The target is an actinomycete DNA topoisomerase (ATP-hydrolyzing), modeled with this sequence: MHARIQARKTKEVTRRKNALESASMPSKLSDCQPGNDDIAELFIVEGDSALGTAKAARNSAFQALLPIRGKILNVQKASLAQMLSNKECASIIQVIGAGSGASFDIETARYNKIIMMTDADVDGAHIRTLLLTLFYRYMRPLVEAGHVYAAVPPLHRIALAGARKGEYIYTYSDDELAGRLAQLDAEHIPYADDIQRYKGLGEMDANQLADTTMDPRTRLLRRIRMEDAAQANDVFSLLMGDEVPPRRQFIVDNADDFDRSKIDT

The starting binder is a nanobody (VHH): QVQLQESGGGLVQAGGSLRLSCAASGFTVYTVTMGWYRQAPGKEREFVAWIFFKGNVKYADSVKGRFTISRDNAKNTVYLQMNSLKPEDTAVYYCARLDDLVDLSEAYWGQGTQVTVSS

A model of the two together, with the target as the first chain:
Amino acid sequence: MHARIQARKTKEVTRRKNALESASMPSKLSDCQPGNDDIAELFIVEGDSALGTAKAARNSAFQALLPIRGKILNVQKASLAQMLSNKECASIIQVIGAGSGASFDIETARYNKIIMMTDADVDGAHIRTLLLTLFYRYMRPLVEAGHVYAAVPPLHRIALAGARKGEYIYTYSDDELAGRLAQLDAEHIPYADDIQRYKGLGEMDANQLADTTMDPRTRLLRRIRMEDAAQANDVFSLLMGDEVPPRRQFIVDNADDFDRSKIDT
Amino acid sequence: QVQLQESGGGLVQAGGSLRLSCAASGFTVYTVTMGWYRQAPGKEREFVAWIFFKGNVKYADSVKGRFTISRDNAKNTVYLQMNSLKPEDTAVYYCARLDDLVDLSEAYWGQGTQVTVSS
Repeated sequence: MHARIQARKTKEVTRRKNALESASMPSKLSDCQPGNDDIAELFIVEGDSALGTAKAARNSAFQALLPIRGKILNVQKASLAQMLSNKECASIIQVIGAGSGASFDIETARYNKIIMMTDADVDGAHIRTLLLTLFYRYMRPLVEAGHVYAAVPPLHRIALAGARKGEYIYTYSDDELAGRLAQLDAEHIPYADDIQRYKGLGEMDANQLADTTMDPRTRLLRRIRMEDAAQANDVFSLLMGDEVPPRRQFIVDNADDFDRSKIDT
Repeated sequence: QVQLQESGGGLVQAGGSLRLSCAASGFTVYTVTMGWYRQAPGKEREFVAWIFFKGNVKYADSVKGRFTISRDNAKNTVYLQMNSLKPEDTAVYYCARLDDLVDLSEAYWGQGTQVTVSS
């Protein structure tokens, strides 16, 4: 029996598929409660230390976590066929539950938002490029409809002092930090000399991660546009671009993806 | 360009009905959450109805049972059927594409259509 029962779509088949997919989901998925698909969020989390904190920080009613490993970085030179067989990529497609390529059906998606939660450094950027390429090539309607996001975690925390002790200001660049400190100095608002700098998501505790990165009321997200995903795909194609697939591989890829990617632009 | 064009507003007597339409361009209405909001003079814009991308609907308590949100995917159009209208339903009605239900600064809005319910 094909594991992708989601390709046979009726409203009744969709309800049965949702139950089957939940039972067959990867064990590493920390899923959210069923029945919240309209608002459900999937966080794709890079890093073991960030995952533990994210489990404590999330709202399990509607927020699911899927950890990924640095193995995505190691496949950046991989052919398209190798990308499709990659366990991390396959898990993402399975967890989203909408199929891929020509069989993609947004109505069967299990989440309203797909949120990439990676560090703000170069390694995180590489992971995001690979993930965007995956979405652009195999799940493009998610990007077109604005369902794909990047979390924007803070880089710094300013602890206010004096009358405002216990209040914090988060900043997201060195320029923003300098500007906020100058503003506080000009307004004579005291703050702790020790500015906390976040080197990665794993340096936040659960309350910090929730407030800055996960809680819809207080987090910062950047919606991924088609231009962003197309640019990521161009970068990925350049890294792989000195080899044209054999005619037989081209036929397999073209049957599902090639015509759709050119037509849907 | 994402564009939303409302129509179907007007003057109607209490107890009457109107159907609002929202023609969308630049995107496909069934791939996103769409909604209707309204704003009476001197009041803040308030939620009326959502239709989620998967087709489920949600209503403000004040309109449940009287209003129906729907969509026609072939026409790329969202509707608000308003029955049993009351004078307190008088407002400018706005169609919205809602990429985020919490942060409405990310929403795309139409220009609005006036609904006036006379007593």

Numbering is sequential along each chain, with no antibody scheme applied. The site on the target includes an acidic loop at D37 and D38, a basic group formed by K113, R219 and R223, and nonpolar side chains such as I106, A145 and P216. The binder's CDR2 faces the acidic loop, CDR1 rests against target I106, A145 and H147, and CDR3 covers the basic group and target P216. Every structure and outcome here is computed, and no affinity has been measured.

The modeled complex suggests that F52S, in CDR2, binds much more tightly than the starting design. Phenylalanine only packs against target D38, whereas serine both packs there and forms a hydrogen bond. Binder W50, D100 and L101 gain packing on target D38, K113 and I39 respectively, although CDR3 loses a hydrogen bond to target Y149 and packing on target R217. A small hydroxyl side chain probably suits the carboxylate better than a bulky ring does. This mutant becomes the current lead.

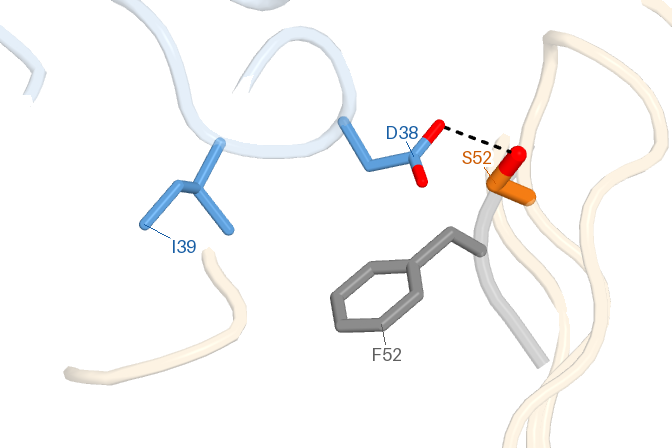
F52S beside target D38 and I39, with the old side chain in gray, the new one in orange and target residues in blue. Only one of the repeated predictions is pictured each time, with dashes for its possible hydrogen bonds; only those that persist from model to model count as bonds in the text.

The predicted effect of D100W on affinity is strongly detrimental. In the current lead, this CDR3 aspartate forms salt bridges with target K113 and R219, despite lying near the acidic target E41. The mutant cannot be placed reliably on the target, so its contacts are unknown. Lost charge and added bulk are both plausible causes, and D100 stays.

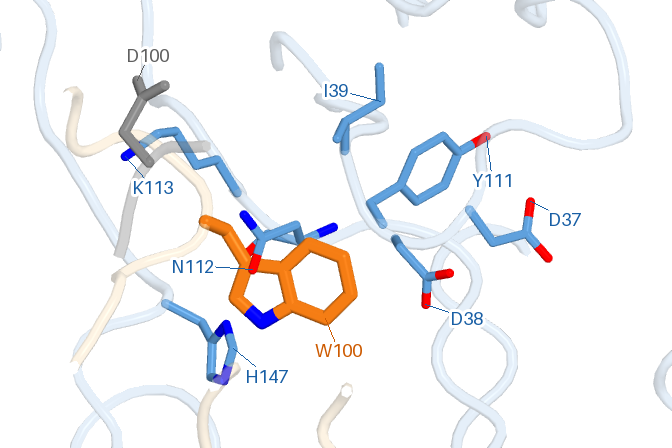
D100W overlaid on the earlier pose, with target residues including I39, N112 and K113.

After K54R, the nanobody is expected to bind about as before. The CDR2 lysine packs against target D37 and hydrogen-bonds to the backbone of target E107 and A109. Arginine adds a salt bridge to target D37 and packing on target D38 but gives up the bond to target E107, which now pairs with binder R71. The exchanges appear to cancel, and the current lead keeps lysine.

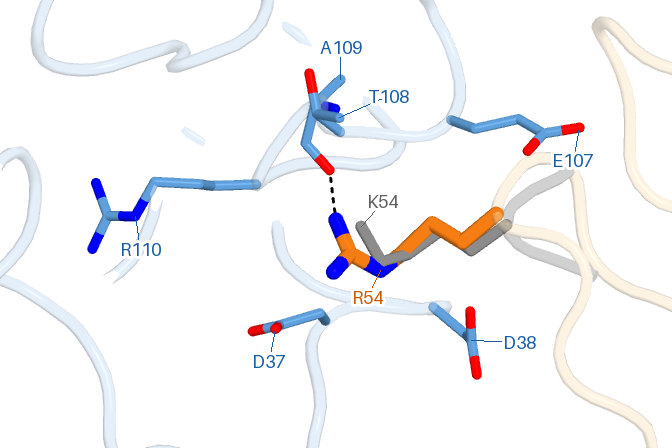
K54R with target D37, D38 and E107 through R110.

The computed outcome of N56S/D100N/E106D is a large loss of binding. In the current lead, N56 hydrogen-bonds to target D38, D100 pairs with the basic group, and E106 only grazes target R223. No dependable pose emerges for the mutant, which is dropped. Neutralizing D100 is a reasonable suspect, but this comparison cannot separate the mutations.

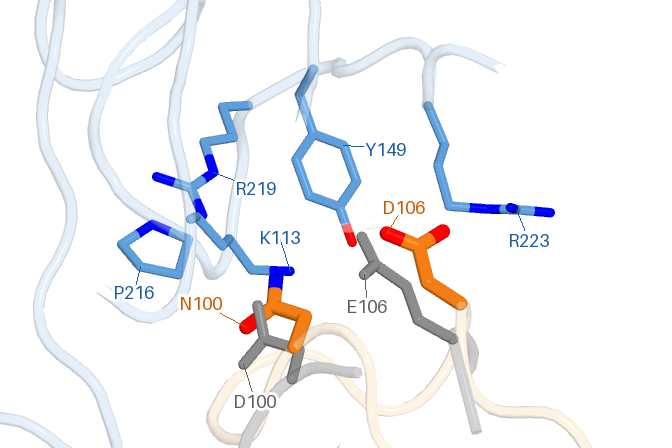
D100N and E106D with target K113, Y149, P216, R219 and R223.

Modeling suggests that F53W loosens binding relative to the current lead. The CDR2 phenylalanine lies against target D38, N112 and H147. Tryptophan leaves target D38, reaches target I106, A109 and Y111, and adds a hydrogen bond to target N112. These broader contacts do not explain the decline. F53 is retained.

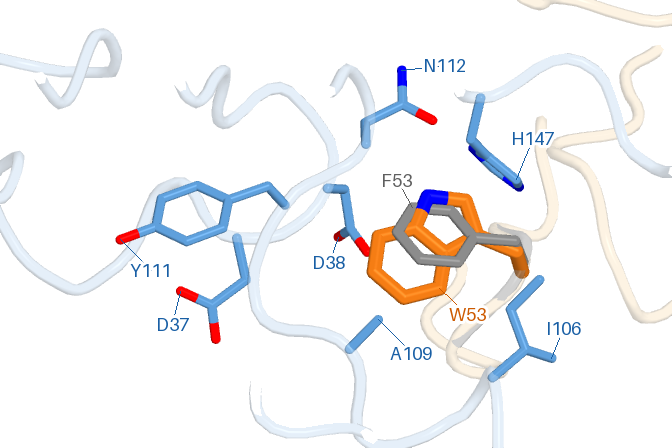
F53W among target D38, I106, A109, Y111, N112 and H147.

The expected effect of E106I on affinity is strongly detrimental. The binder's glutamate only brushes target R223, and isoleucine makes no persistent contact. Elsewhere, binder L101 and V102 gain packing on target D38 and I39, while F53 and D99 lose it on target D38 and R223. Removing a negative charge near the basic group may shift CDR3, though the direct contacts say little about so large a loss. E106 stays.

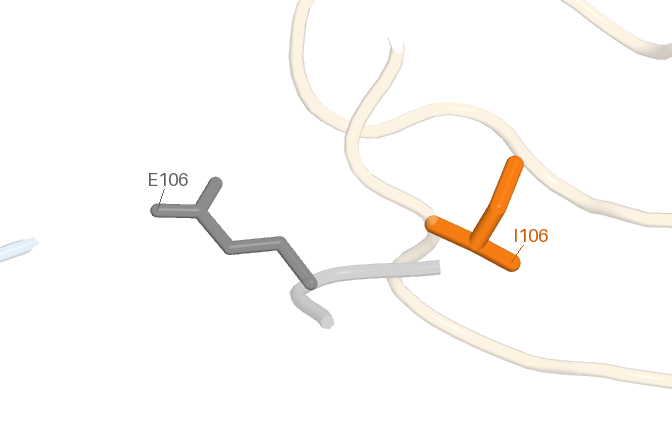
E106I with the earlier binder overlaid on the new pose and no target residue close enough to draw.

After K54N/N56H/D103L, the nanobody is predicted to bind far more loosely. K54 and N56 normally hold CDR2 against target D37 and D38, while D103 in CDR3 skims target P216. The mutant's placement is too uncertain to read contacts from. A poorer match to the acidic loop is plausible, but no single mutation can be blamed, and none is kept.

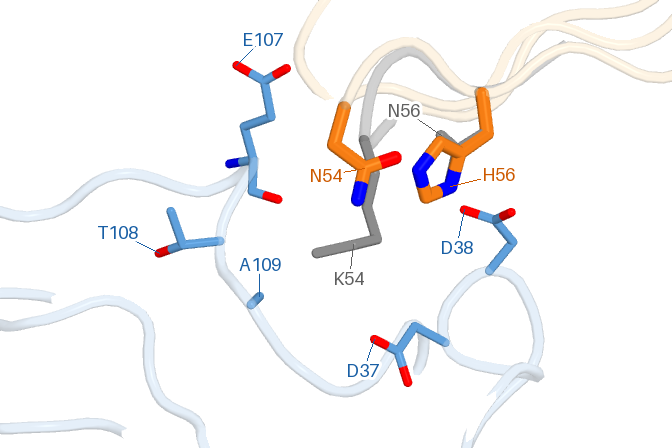
K54N and N56H overlaid on the earlier pose, near target D37, D38 and E107 through A109.

The predicted outcome of S52P/K54N/D100E is a large loss of binding. Proline lacks the hydroxyl that serine offers target D38, asparagine removes the positive charge beside target D37, and glutamate lengthens the side chain that pairs with target K113 and R219. Any of these could contribute, and there is no trustworthy pose to inspect. The current lead is unchanged.

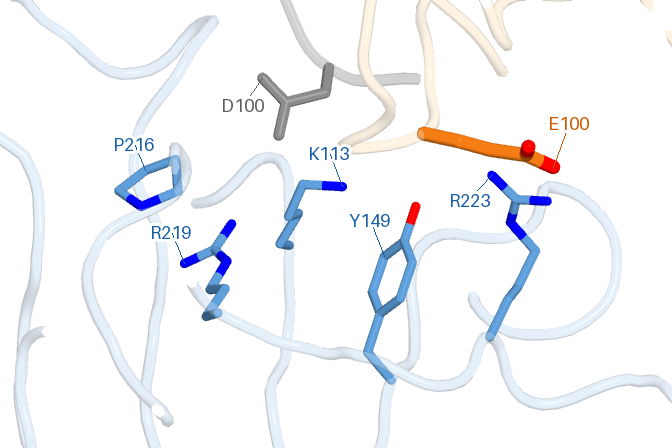
D100E overlaid on the earlier pose, with target residues including K113, R219 and R223.

The modeled complex suggests that V102L tightens binding. Valine at this CDR3 position makes only glancing contact with target R217, while leucine settles against target I39, F62 and P216. The longer side chain appears to reach a hydrophobic patch, outweighing the loss of a backbone hydrogen bond from binder D99 to target K113. F52S/V102L becomes the current lead.

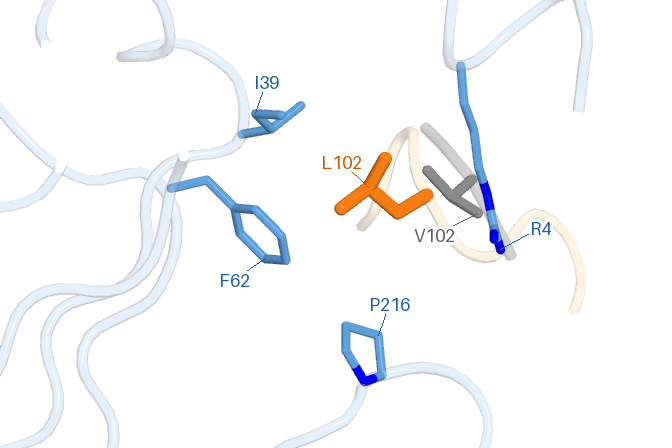
V102L with the earlier binder overlaid on the new pose, beside target R4, I39, F62 and P216.

The computed effect of D100N alone on affinity is strongly detrimental. Asparagine still packs against target K113, and binder D99 regains its backbone bond there, but the salt bridges to target K113 and R219 disappear. Because asparagine is nearly the same size as aspartate, the result points to negative charge as the important property, even with target E41 nearby. D100 is retained.

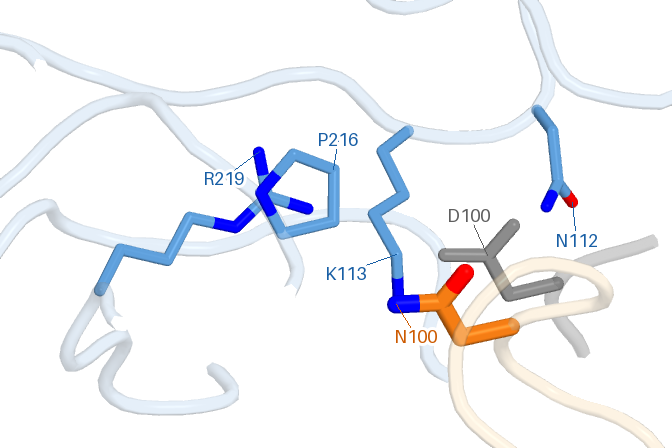
D100N with target N112, K113, P216 and R219.

After F53M, the nanobody is expected to bind much more loosely. Of the ring's partners, target D38, N112 and H147, methionine keeps only the last, and binder V32 also loses its packing on target A145. Together with the tryptophan result, this suggests that the site suits phenylalanine's particular size and shape, and that hydrophobicity alone is insufficient. The mutant is dropped.

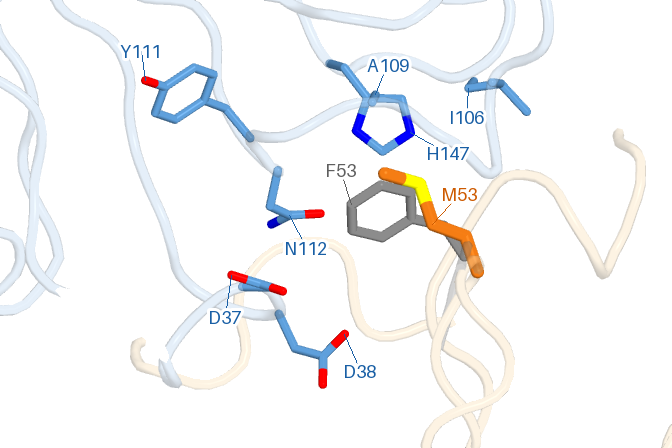
F53M among target residues including D38, I106, N112 and H147.

The modeled outcome of K54R/D100Q/L102D is a large loss of binding, and the mutant has no well-defined pose. K54R alone looks neutral in an earlier background, so suspicion falls on the other mutations: glutamine removes the charge facing target K113 and R219, and aspartate puts a charge where leucine meets the hydrophobic patch. Their shares are unresolved, and the current lead stands.

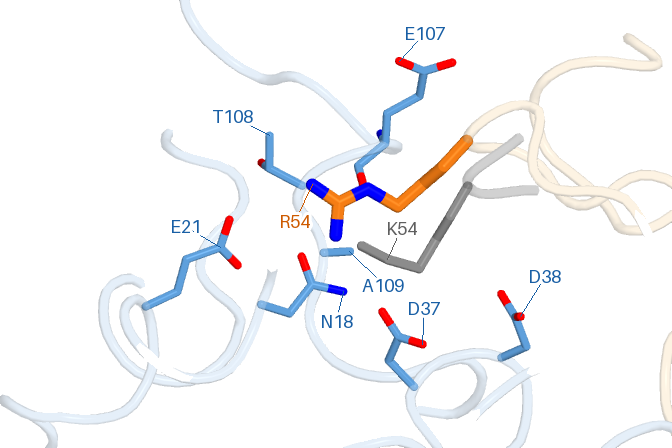
K54R overlaid on the earlier pose, with target residues including D37, D38, E107 and A109.

After Y30G/L102I/D103N, the nanobody is predicted to bind more tightly. In CDR1, Y30 scarcely reaches target I106, and glycine has no lasting contact. I102 keeps target F62 and P216 while trading target I39 for R217. Where D103 only skims target P216, asparagine packs against it and hydrogen-bonds to its backbone. Binder D99 also recovers its backbone bond to target K113. The new N103 bond may help, but the gain belongs to the combination, which is carried into the current lead.

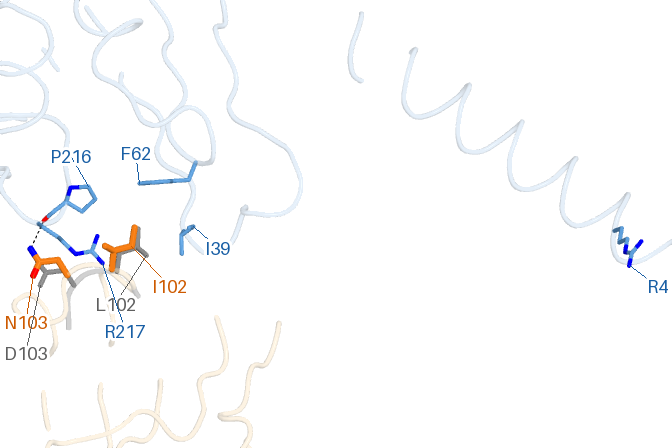
L102I and D103N with target R4, I39, F62, P216 and R217.

The expected outcome of N103G is a large loss of binding. Glycine removes the side chain that engages target P216, and the mutant cannot be positioned with confidence. Since aspartate supports a defined pose here with hardly any contact, added flexibility in CDR3 may contribute alongside the lost hydrogen bond. N103 stays.

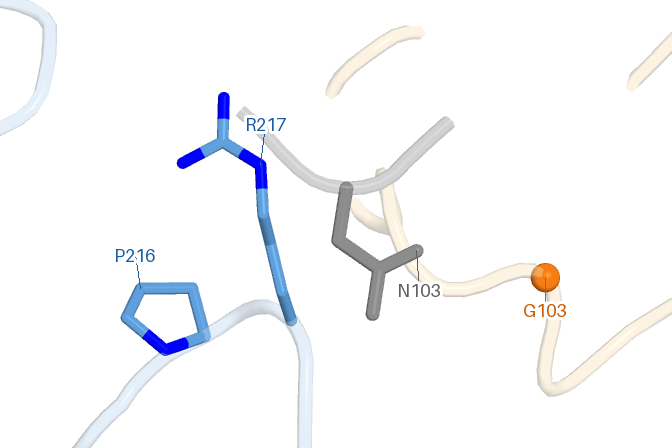
N103G overlaid on the earlier pose, beside target P216 and R217.

The best design overall is Y30G/F52S/V102I/D103N, which has a confidently modeled interface and is predicted to bind far better than the start: QVQLQESGGGLVQAGGSLRLSCAASGFTVGTVTMGWYRQAPGKEREFVAWISFKGNVKYADSVKGRFTISRDNAKNTVYLQMNSLKPEDTAVYYCARLDDLINLSEAYWGQGTQVTVSS

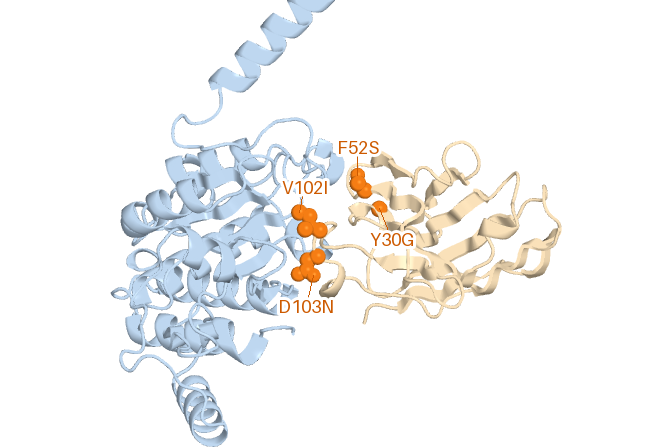
The final complex, with the target in pale blue, the binder in pale orange and side chains that differ from the start as orange spheres.

Against this target, the predictions favor a CDR2 that meets the acidic loop with hydrogen-bond donors and positive charge: serine at 52 and asparagine at 56 for target D38, and lysine or arginine at 54 beside target D37. Position 53 does best as phenylalanine, resting against target N112 and H147.

In CDR3, they favor acidic side chains facing the basic group. D100 has the clearest support and pairs with target R219 in the final model, where binder E106 pairs with target K113 and D99, never varied, with target R223. Leucine or isoleucine at 102 covers target F62 and P216, and asparagine at 103 bonds to that proline's backbone. The changes to avoid, by these predictions, are removing the charge at 100 or 106, restoring phenylalanine at 52, placing tryptophan or methionine at 53, and cutting 103 back to glycine.